The target was a PsbP C-terminal domain-containing protein from seed plants. Its binding site combined an exposed β-strand with a neighbouring surface of helices, strands and loops, and the binder was a 69-residue miniprotein with two strands and two helices. All structures and binding effects described here were model predictions, and experiments might show otherwise.

Target sequence: MGGNSDKKASAEYIYDVPDGWKEKPVSKIQKGTNGTDSEFYNPKKKSEKEYLTFLDGIRKLAPKEVVLNNLALSDVDLQDLIASAENLSSEERKDDKGQVYYVYEIDGAGAHSLISVTCANNKLYAHFVNAPNPEWSKDQDTLRHIHESFKTVG

Starting binder sequence: QSYSVLEPDNPDGTRTYRRRRSPEEIRELFEMLLEAAERGGRQAMQRLIAVYIFRGEYEKAAEVLAAYQ

In silico complex, binder last:
């Protein structure tokens, strides 16, 4: 009854990983200074990737425009992507349990980003899917799938 | 306490990743962030500002911002 099932039941988040993608090791120093908790990338094009960050001590989402701006405060690549965006959309979505997610899609000059943000477990979680435009053009069905697979659990 | 698992293949060929970071590790990481920012680490200061703003602790965020500049 115990074992792996008990450990899986105690997870706080999940997402799907494409076949062949590899886990990028995240050092304790990196976790402490940039907030990344996990990351997977396409070894054939390392800028095609997904990663999860969180901030502890957050119980409620601010308005979705404020949330995106706050995420960009310490993320120069996100700032640059927003500034160069030809299209930026955002929406508020609820899952079957009533949990609110903010979902952002940014079509930038050189890259595409899909971002989902939610609060759970006394944390703000942000899941990112990033791809250079050529990889986005080729892989967007897969990238949308992994973006949509992110959820908090427990 | 902390764990992660990458499950066996889904029917579509993807694999599901599950993770939890322990409360003890989260506390340790925040202490490391505070220490790095106190020593003048600029990336640490930027992140700490973002954390304080997300928490609504604006006076603390302003103090870090003043030291950053």
């Amino acid at each position: 009854m115990g074992g792996n099932s008990d450990k899986k039941a105690s997870a706080e988040y999940i997402y799907d990983v494409p076949d062949g993608w590899k886990e990028k090791p995240v050092s304790k120093i990196q976790k402490g200074t940039n907030g990344t908790d996990s990351e997977f990338y396409n070894p054939k094009k390392k800028s095609e990737k997904e990663y999860l960050t969180f901030l502890d001590g957050i119980r409620k989402l601010a308005p979705k425009e404020v949330v995106l701006n706050n995420l960009a405060l310490s993320d120069v690549d996100l700032q640059d992507l927003i500034a160069s965006a030809e299209n930026l959309s955002s929406e508020e979505r609820k899952d079957d349990k009533g949990q609110v997610y903010y979902v952002y899609e940014i079509d930038g000059a050189g890259a595409h980003s899909l971002i989902s943000v939610t609060c759970a477990n006394n944390k703000l979680y942000a899941h990112f899917v990033n791809a250079p435009n050529p990889e986005w053009s080729k892989d967007q069905d897969t990238l949308r799938h992994i973006h949509e697979s992110f959820k908090t659990v427990g | 306490q902390s764990y992660s698992v990458l499950e066996p293949d889904n029917p579509d060929g993807t694999r599901t990743y599950r993770r939890r970071r322990s409360p003890e590790e989260i506390r340790e990481l925040f202490e490391m962030l505070l220490e790095a920012a106190e020593r003048g680490g600029r990336q640490a200061m930027q992140r700490l500002i973002a954390v304080y703003i997300f928490r609504g602790e604006y006076e603390k965020a302003a103090e870090v911002l003043a030291a950053y500049q």

In the starting complex, the binder's second strand paired with target residues Glu12 to Val17. Its first helix lay against target Lys28 to Gly32, and its second covered a largely hydrophobic patch around target Leu55 and Leu71.

## Step 1: Tyr3Arg

Tyr3Arg, in the binder's first strand, greatly weakened predicted binding. The tyrosine had rested against target Lys7, Lys8 and Ala11 and hydrogen-bonded to the backbone of both lysines, whereas arginine found no lasting partner. A flexible cation was probably a poor substitute for a ring beside two lysines. The starting design remained the current lead.

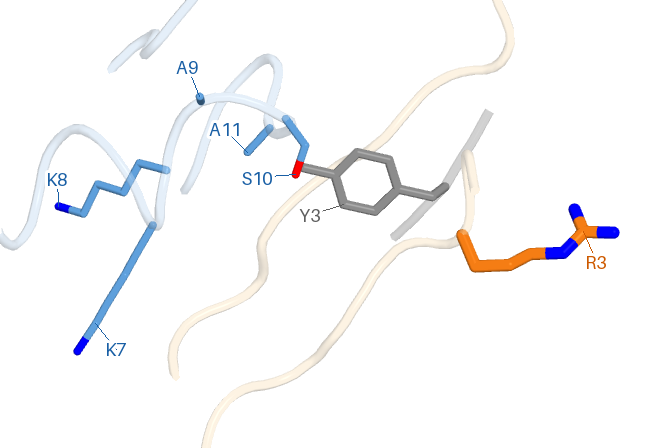
Tyr3Arg beside target Lys7 to Ala11, with the old side chain in gray, the new one in orange and target residues in blue. Only one of the repeated predictions is pictured each time, with dashes for its possible hydrogen bonds; the text counts only contacts that most of the models share.

## Step 2: Arg15Thr

The next edit was Arg15Thr, in the second strand. It lowered predicted affinity relative to the current lead and was dropped. Threonine kept the backbone pairing with target Val17 and added a hydrogen bond to target Asp19, as did binder Gly13, while binder Leu6 lost contact with target Val17. These mixed changes did not readily explain the decline.

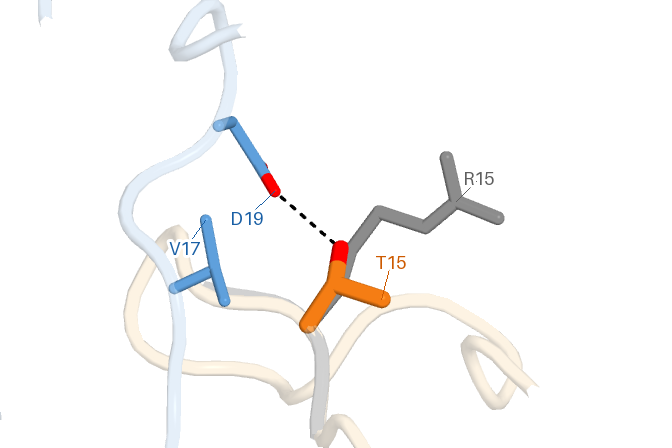
Arg15Thr with target Val17 and Asp19.

## Step 3: Asp9Ser

Carrying Asp9Ser, the modelled complex appeared more stable than the current lead. The aspartate, in the loop between the binder's strands, had made no persistent contact, but serine hydrogen-bonded to target Asp19. Binder Gly13 also paired with that residue's backbone, although the same bond had not rescued Arg15Thr. The gain plausibly came from replacing a negative charge with a neutral donor near an acidic residue. This variant became the current lead.

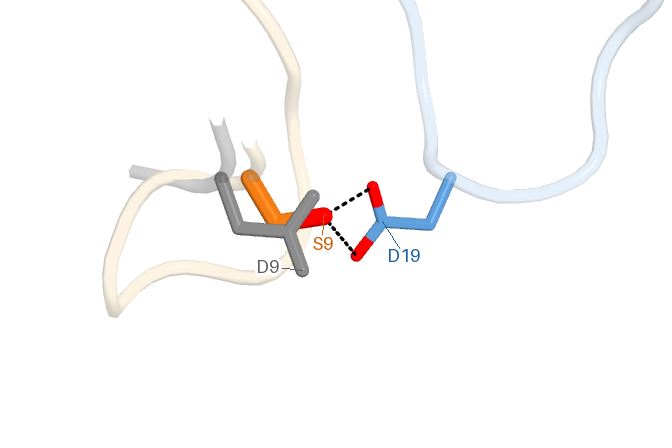
Asp9Ser with target Asp19.

## Step 4: Leu33His

Predicted binding strength for the Leu33His variant was lower than for the current lead. Leucine, in the first helix, had only grazed target Gly32 and Thr33. Histidine settled against Gly32, but binder Leu29 lost its contact with that glycine, and binder Met32 parted from target Ile29. The polar ring may have disturbed the seating of the helix, and leucine was retained.

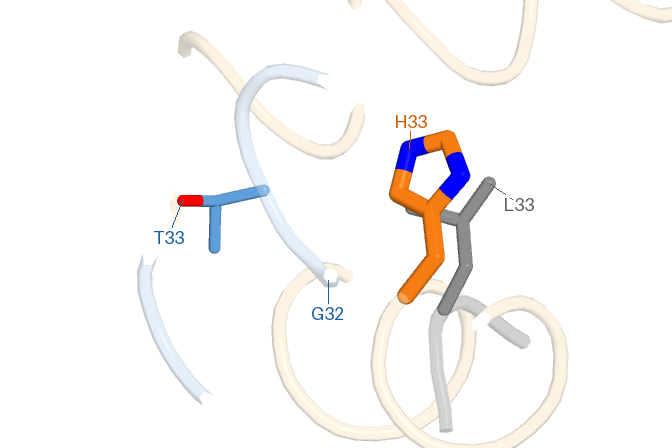
Leu33His beside target Gly32 and Thr33.

## Step 5: Tyr17Thr + Ile53Glu

Tyr17Thr + Ile53Glu sharply weakened computed binding and was set aside. Binder Tyr17, in the second strand, had lain across target Tyr13, Tyr15, Ser38 and Phe40; threonine preserved the backbone pairing but reached only Tyr15. In the second helix, binder position 53 merely brushed target Asn70 and Leu73 with either side chain. Lost aromatic packing was the likelier cause, though this step could not separate the edits.

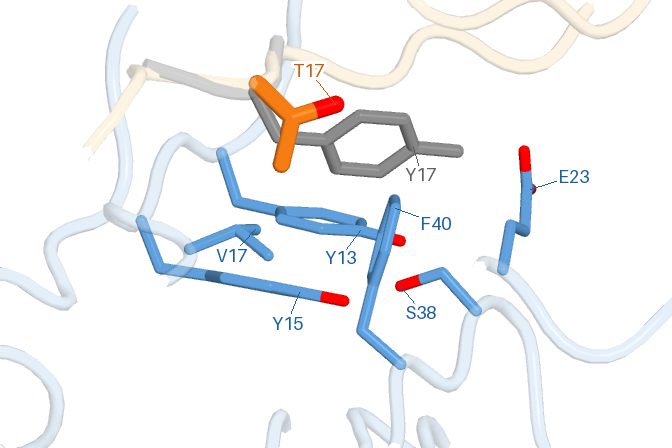
Tyr17Thr among target Tyr13, Tyr15, Ser38 and Phe40.

## Step 6: Arg47Asn

With Arg47Asn, in the second helix, predicted affinity was neither raised nor lowered appreciably. Arginine had contacted target Thr33 and Asn34 and hydrogen-bonded to the backbone of target Phe54. Asparagine instead bonded to the backbone of target Thr33 and touched target Ser74, which also gained a hydrogen bond from binder Gln43. One polar network apparently stood in for another, and the edit was not kept.

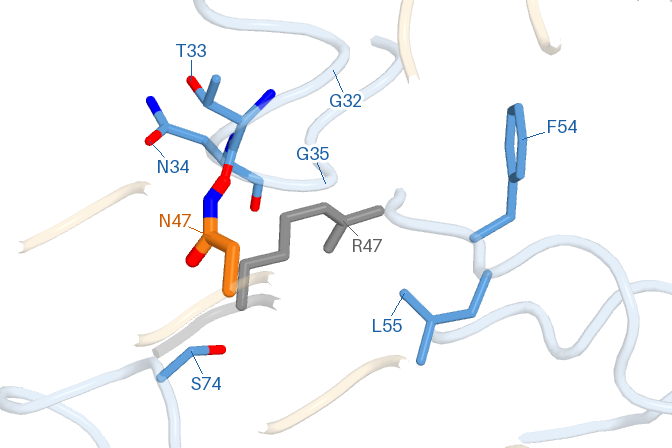
Arg47Asn with target Thr33, Asn34, Phe54 and Ser74.

## Step 7: Ala50Leu

The modelled complex carrying Ala50Leu appeared about as stable as the current lead. Leucine extended from the second helix to target Leu55 and Asn70, which alanine had scarcely reached. However, binder Met32 lost contact with target Ile29, and binder Gln46 with target Ser74, perhaps offsetting the added hydrophobic packing. Alanine stayed.

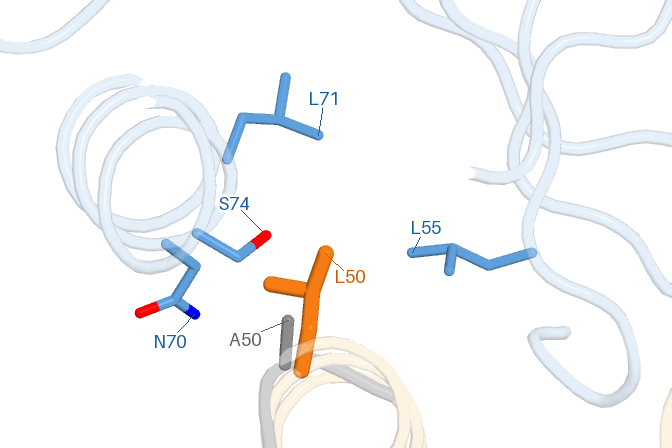
Ala50Leu facing target Leu55, Asn70, Leu71 and Ser74.

## Step 8: Tyr3Asn + Ile26Thr

Computed binding for Tyr3Asn + Ile26Thr seemed weaker than for the current lead. Asparagine gave up the tyrosine's contacts with target Ala9 to Ala11. In the first helix, isoleucine had touched target Phe54 and Asp56, whereas threonine met Asp56 and Lys123 and left the aromatic ring. Either loss of nonpolar contact could have contributed, and neither edit was carried forward.

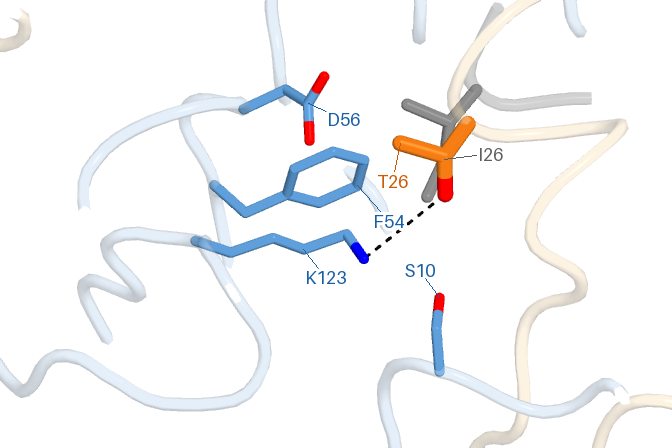
Ile26Thr near target Phe54, Asp56 and Lys123.

## Step 9: Gln46Ile + Arg47His

Gln46Ile + Arg47His, at adjacent positions in the second helix, improved predicted binding. Isoleucine still lay against target Ser74, and histidine against target Thr33 and Asn34, although arginine's hydrogen bond to the backbone of target Phe54 disappeared. Binder Gln43 gained a bond to the backbone of target Ser74, as it had without benefit in step 6. Less flexible side chains may have been easier to order on binding, but the contacts offered no clear explanation, and neither edit could be credited alone. Both entered the current lead.

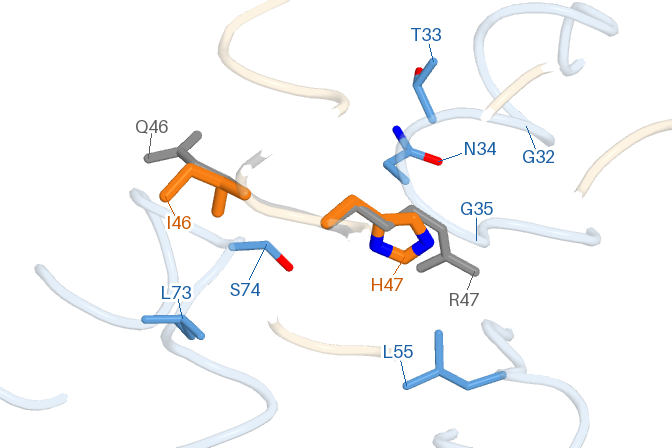
Gln46Ile + Arg47His with target Thr33, Asn34, Leu55, Leu73 and Ser74.

## Step 10: Ile46His

Ile46His followed, and left expected affinity about where it was. Histidine maintained the contact with target Ser74 and added a hydrogen bond to the backbone of target Leu73. The position thus seemed to accept a polar ring as readily as a branched hydrocarbon. The current lead kept isoleucine.

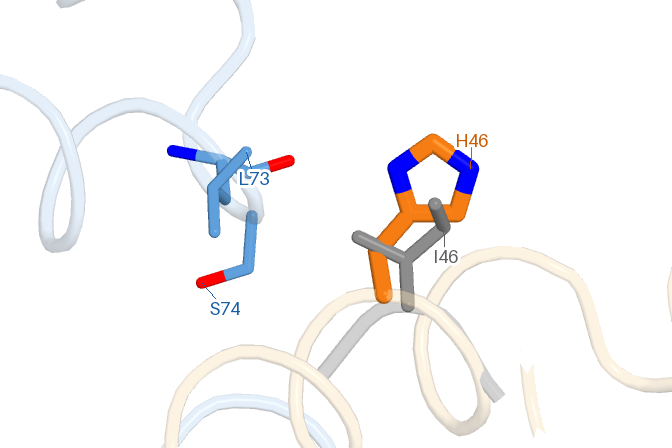
Ile46His beside target Leu73 and Ser74.

## Step 11: His47Gln + Val51Ser

With His47Gln + Val51Ser in the second helix, the modelled complex appeared less stable than the current lead. Glutamine retained the contacts with target Thr33 and Asn34 and added a hydrogen bond to target Ser74. Valine had lightly touched target Leu55 and Asp56, and serine skimmed only Leu55. Removing the ring or placing a hydroxyl beside a leucine might have been costly, but the contacts did not settle the matter. The pair was dropped.

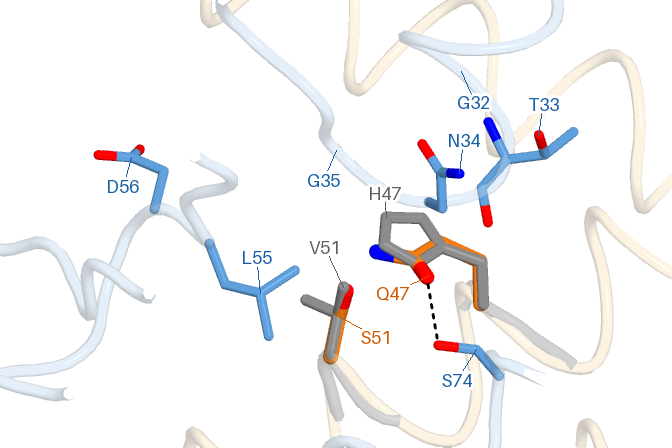
His47Gln + Val51Ser with target Thr33, Asn34, Leu55, Asp56 and Ser74.

## Step 12: Tyr17Ala

Predicted binding strength for the Tyr17Ala variant was far below that of the current lead. Alanine still paired with the backbone of target Tyr15 and touched target Tyr15 and Phe40, but no longer reached Tyr13 or Ser38. Binder Tyr3 also lost part of its hold. This single edit supported the reading of step 5: strand pairing apparently could not compensate for removing a large ring from the target's aromatic cluster. Tyrosine was retained.

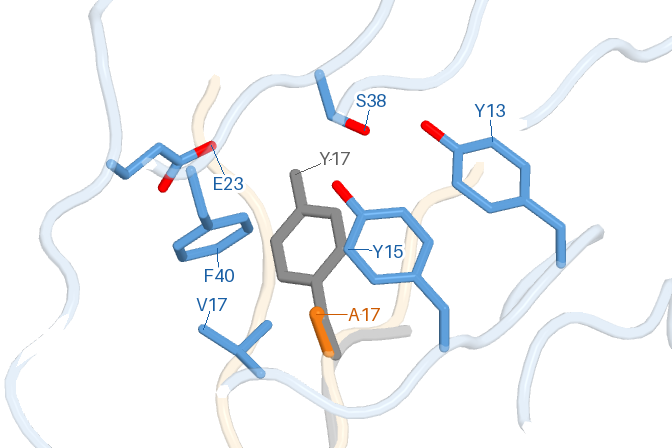
Tyr17Ala among target Tyr13, Tyr15, Ser38 and Phe40.

## Step 13: Tyr3Phe

Tyr3Phe had essentially no effect on predicted binding and was not adopted. Phenylalanine lost the hydrogen bonds to the backbone of target Lys7 and Ala11 but still lay against both residues and Ser10. Set beside the arginine and asparagine variants, this suggested that the ring mattered more than its hydroxyl.

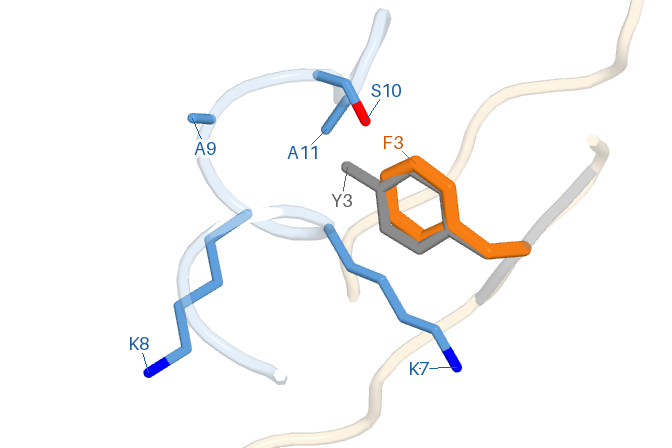
Tyr3Phe alongside target Lys7 to Ala11.

## Step 14: Arg19Ala

The next edit, Arg19Ala in the second strand, raised predicted affinity relative to the current lead. Arginine had formed a salt bridge with target Asp37 but also sat close to the positive charge of target Lys31. Alanine gave up both interactions while keeping the backbone pairing with target Glu12 and Tyr13. Relief of repulsion may have outweighed the lost bridge, particularly as binder Arg21 already engaged target Asp37. The edit joined the current lead.

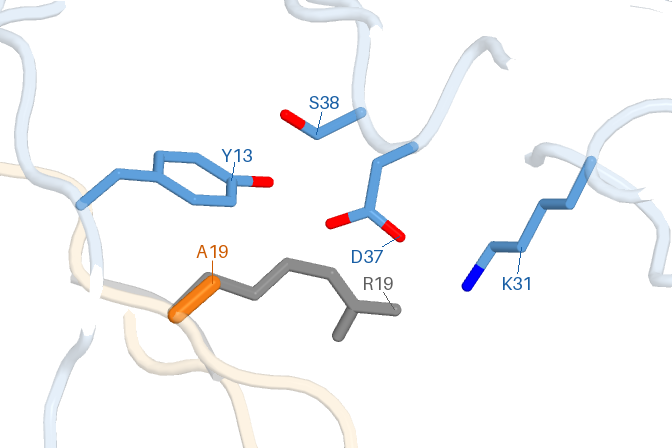
Arg19Ala with target Tyr13, Lys31, Asp37 and Ser38.

## Step 15: Tyr3Phe

Carrying Tyr3Phe on this new background, the modelled complex appeared as stable as the current lead. Both rings rested on target Ser10 and Ala11, and the loss of a salt bridge between binder Arg20 and target Glu12 had no evident cost. The hydroxyl again seemed dispensable, though tyrosine stayed in place.

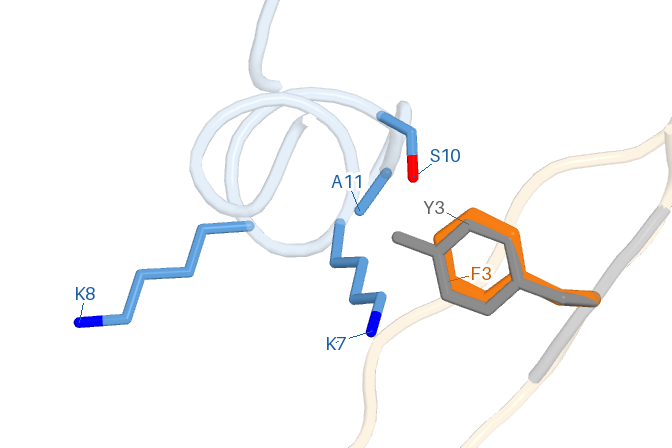
Tyr3Phe near target Lys7, Lys8, Ser10 and Ala11.

## Step 16: Glu25Asp

Computed binding strength for the Glu25Asp variant seemed level with the current lead. Glutamate had reached from the first helix to form a salt bridge with target Lys31, while the shorter aspartate made no stable contact. The bridge probably contributed little, as is common when water competes for charged groups. The edit was not kept.

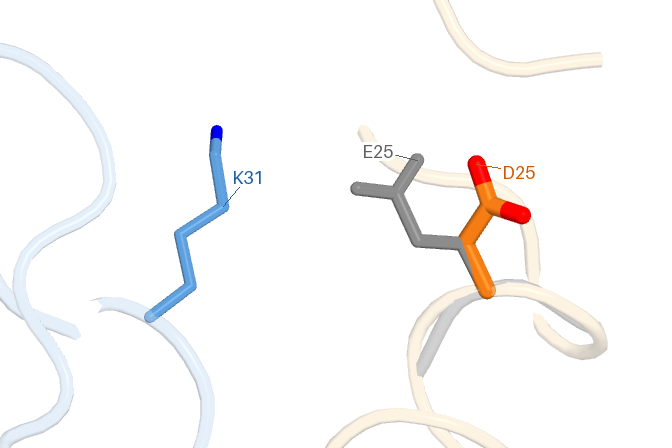
Glu25Asp with target Lys31.

## Step 17: Ala50Glu

Ala50Glu made little difference to predicted binding. Alanine's backbone hydrogen bond to target Asn70 gave way to glutamate contacts with target Leu55 and Leu73 and a hydrogen bond to target Ser74. Meanwhile, binder Ile46 and Ile49 lost target Leu73, and binder Val51 lost target Leu55. As with leucine here, a larger side chain seemed to gain contacts at the expense of others, and alanine remained.

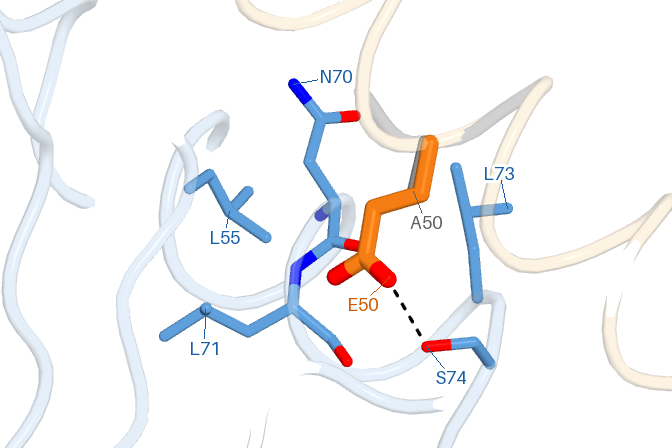
Ala50Glu facing target Leu55, Asn70, Leu73 and Ser74.

## Step 18: Ile53Tyr

With Ile53Tyr, in the second helix, expected affinity was neither clearly raised nor lowered. Isoleucine had leaned on target Asn70, whereas tyrosine lay against target Leu73, and binder Ala50 lost its hydrogen bond to target Asn70. The ring appeared to relocate the packing without improving it, so the current lead was unchanged.

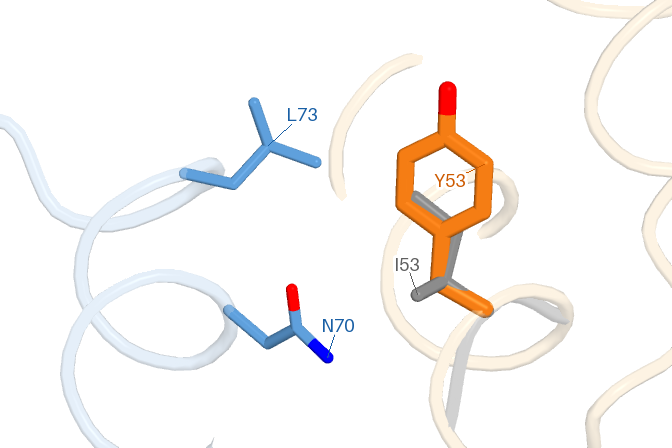
Ile53Tyr beside target Asn70 and Leu73.

## The resulting design and the target's preferences

The best design overall carried Asp9Ser + Arg19Ala + Gln46Ile + Arg47His. It was predicted to bind far better than the starting design, and its interface was modelled with confidence.

Final binder sequence: QSYSVLEPSNPDGTRTYRARRSPEEIRELFEMLLEAAERGGRQAMIHLIAVYIFRGEYEKAAEVLAAYQ

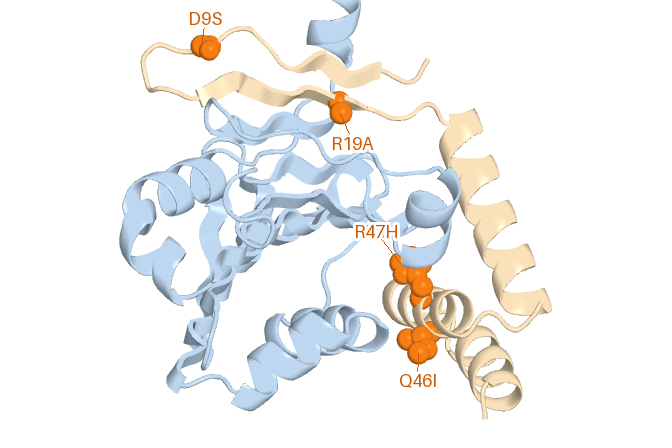
The whole final complex, with the target in pale blue, the binder in pale orange and the side chains that differ from the start as orange spheres.

The predictions favored a binder that paired a strand with target Glu12 to Val17 and reinforced that pairing with aromatic side chains. Binder position 17 was best served by tyrosine, spanning target Tyr13, Tyr15, Ser38 and Phe40, while position 3 accepted either tyrosine or phenylalanine. Small neutral residues were preferred where the binder would otherwise approach a like charge: serine at position 9, near target Asp19, and alanine at position 19, near target Lys31.

On the helical side, the predictions favored binder Ile46 together with His47, with histidine equally acceptable at position 46. In both the starting and final models, binder Phe54 sat among target Leu55, Ile58, Val67, Leu71 and Leu124, and binder Ile26 lay on target Phe54. Both settings suggested a need for hydrophobic side chains, although neither position was tested alone. Binder positions 25, 50 and 53 tolerated the single edits tried.

The predictions argued against removing the rings at binder positions 3 and 17 above all, and also against Arg15Thr, Leu33His and the combination His47Gln + Val51Ser. Extra hydrogen bonds and salt bridges were an unreliable guide, and the modelled target responded more consistently to intact aromatic packing and to the removal of like charges at binder positions 9 and 19.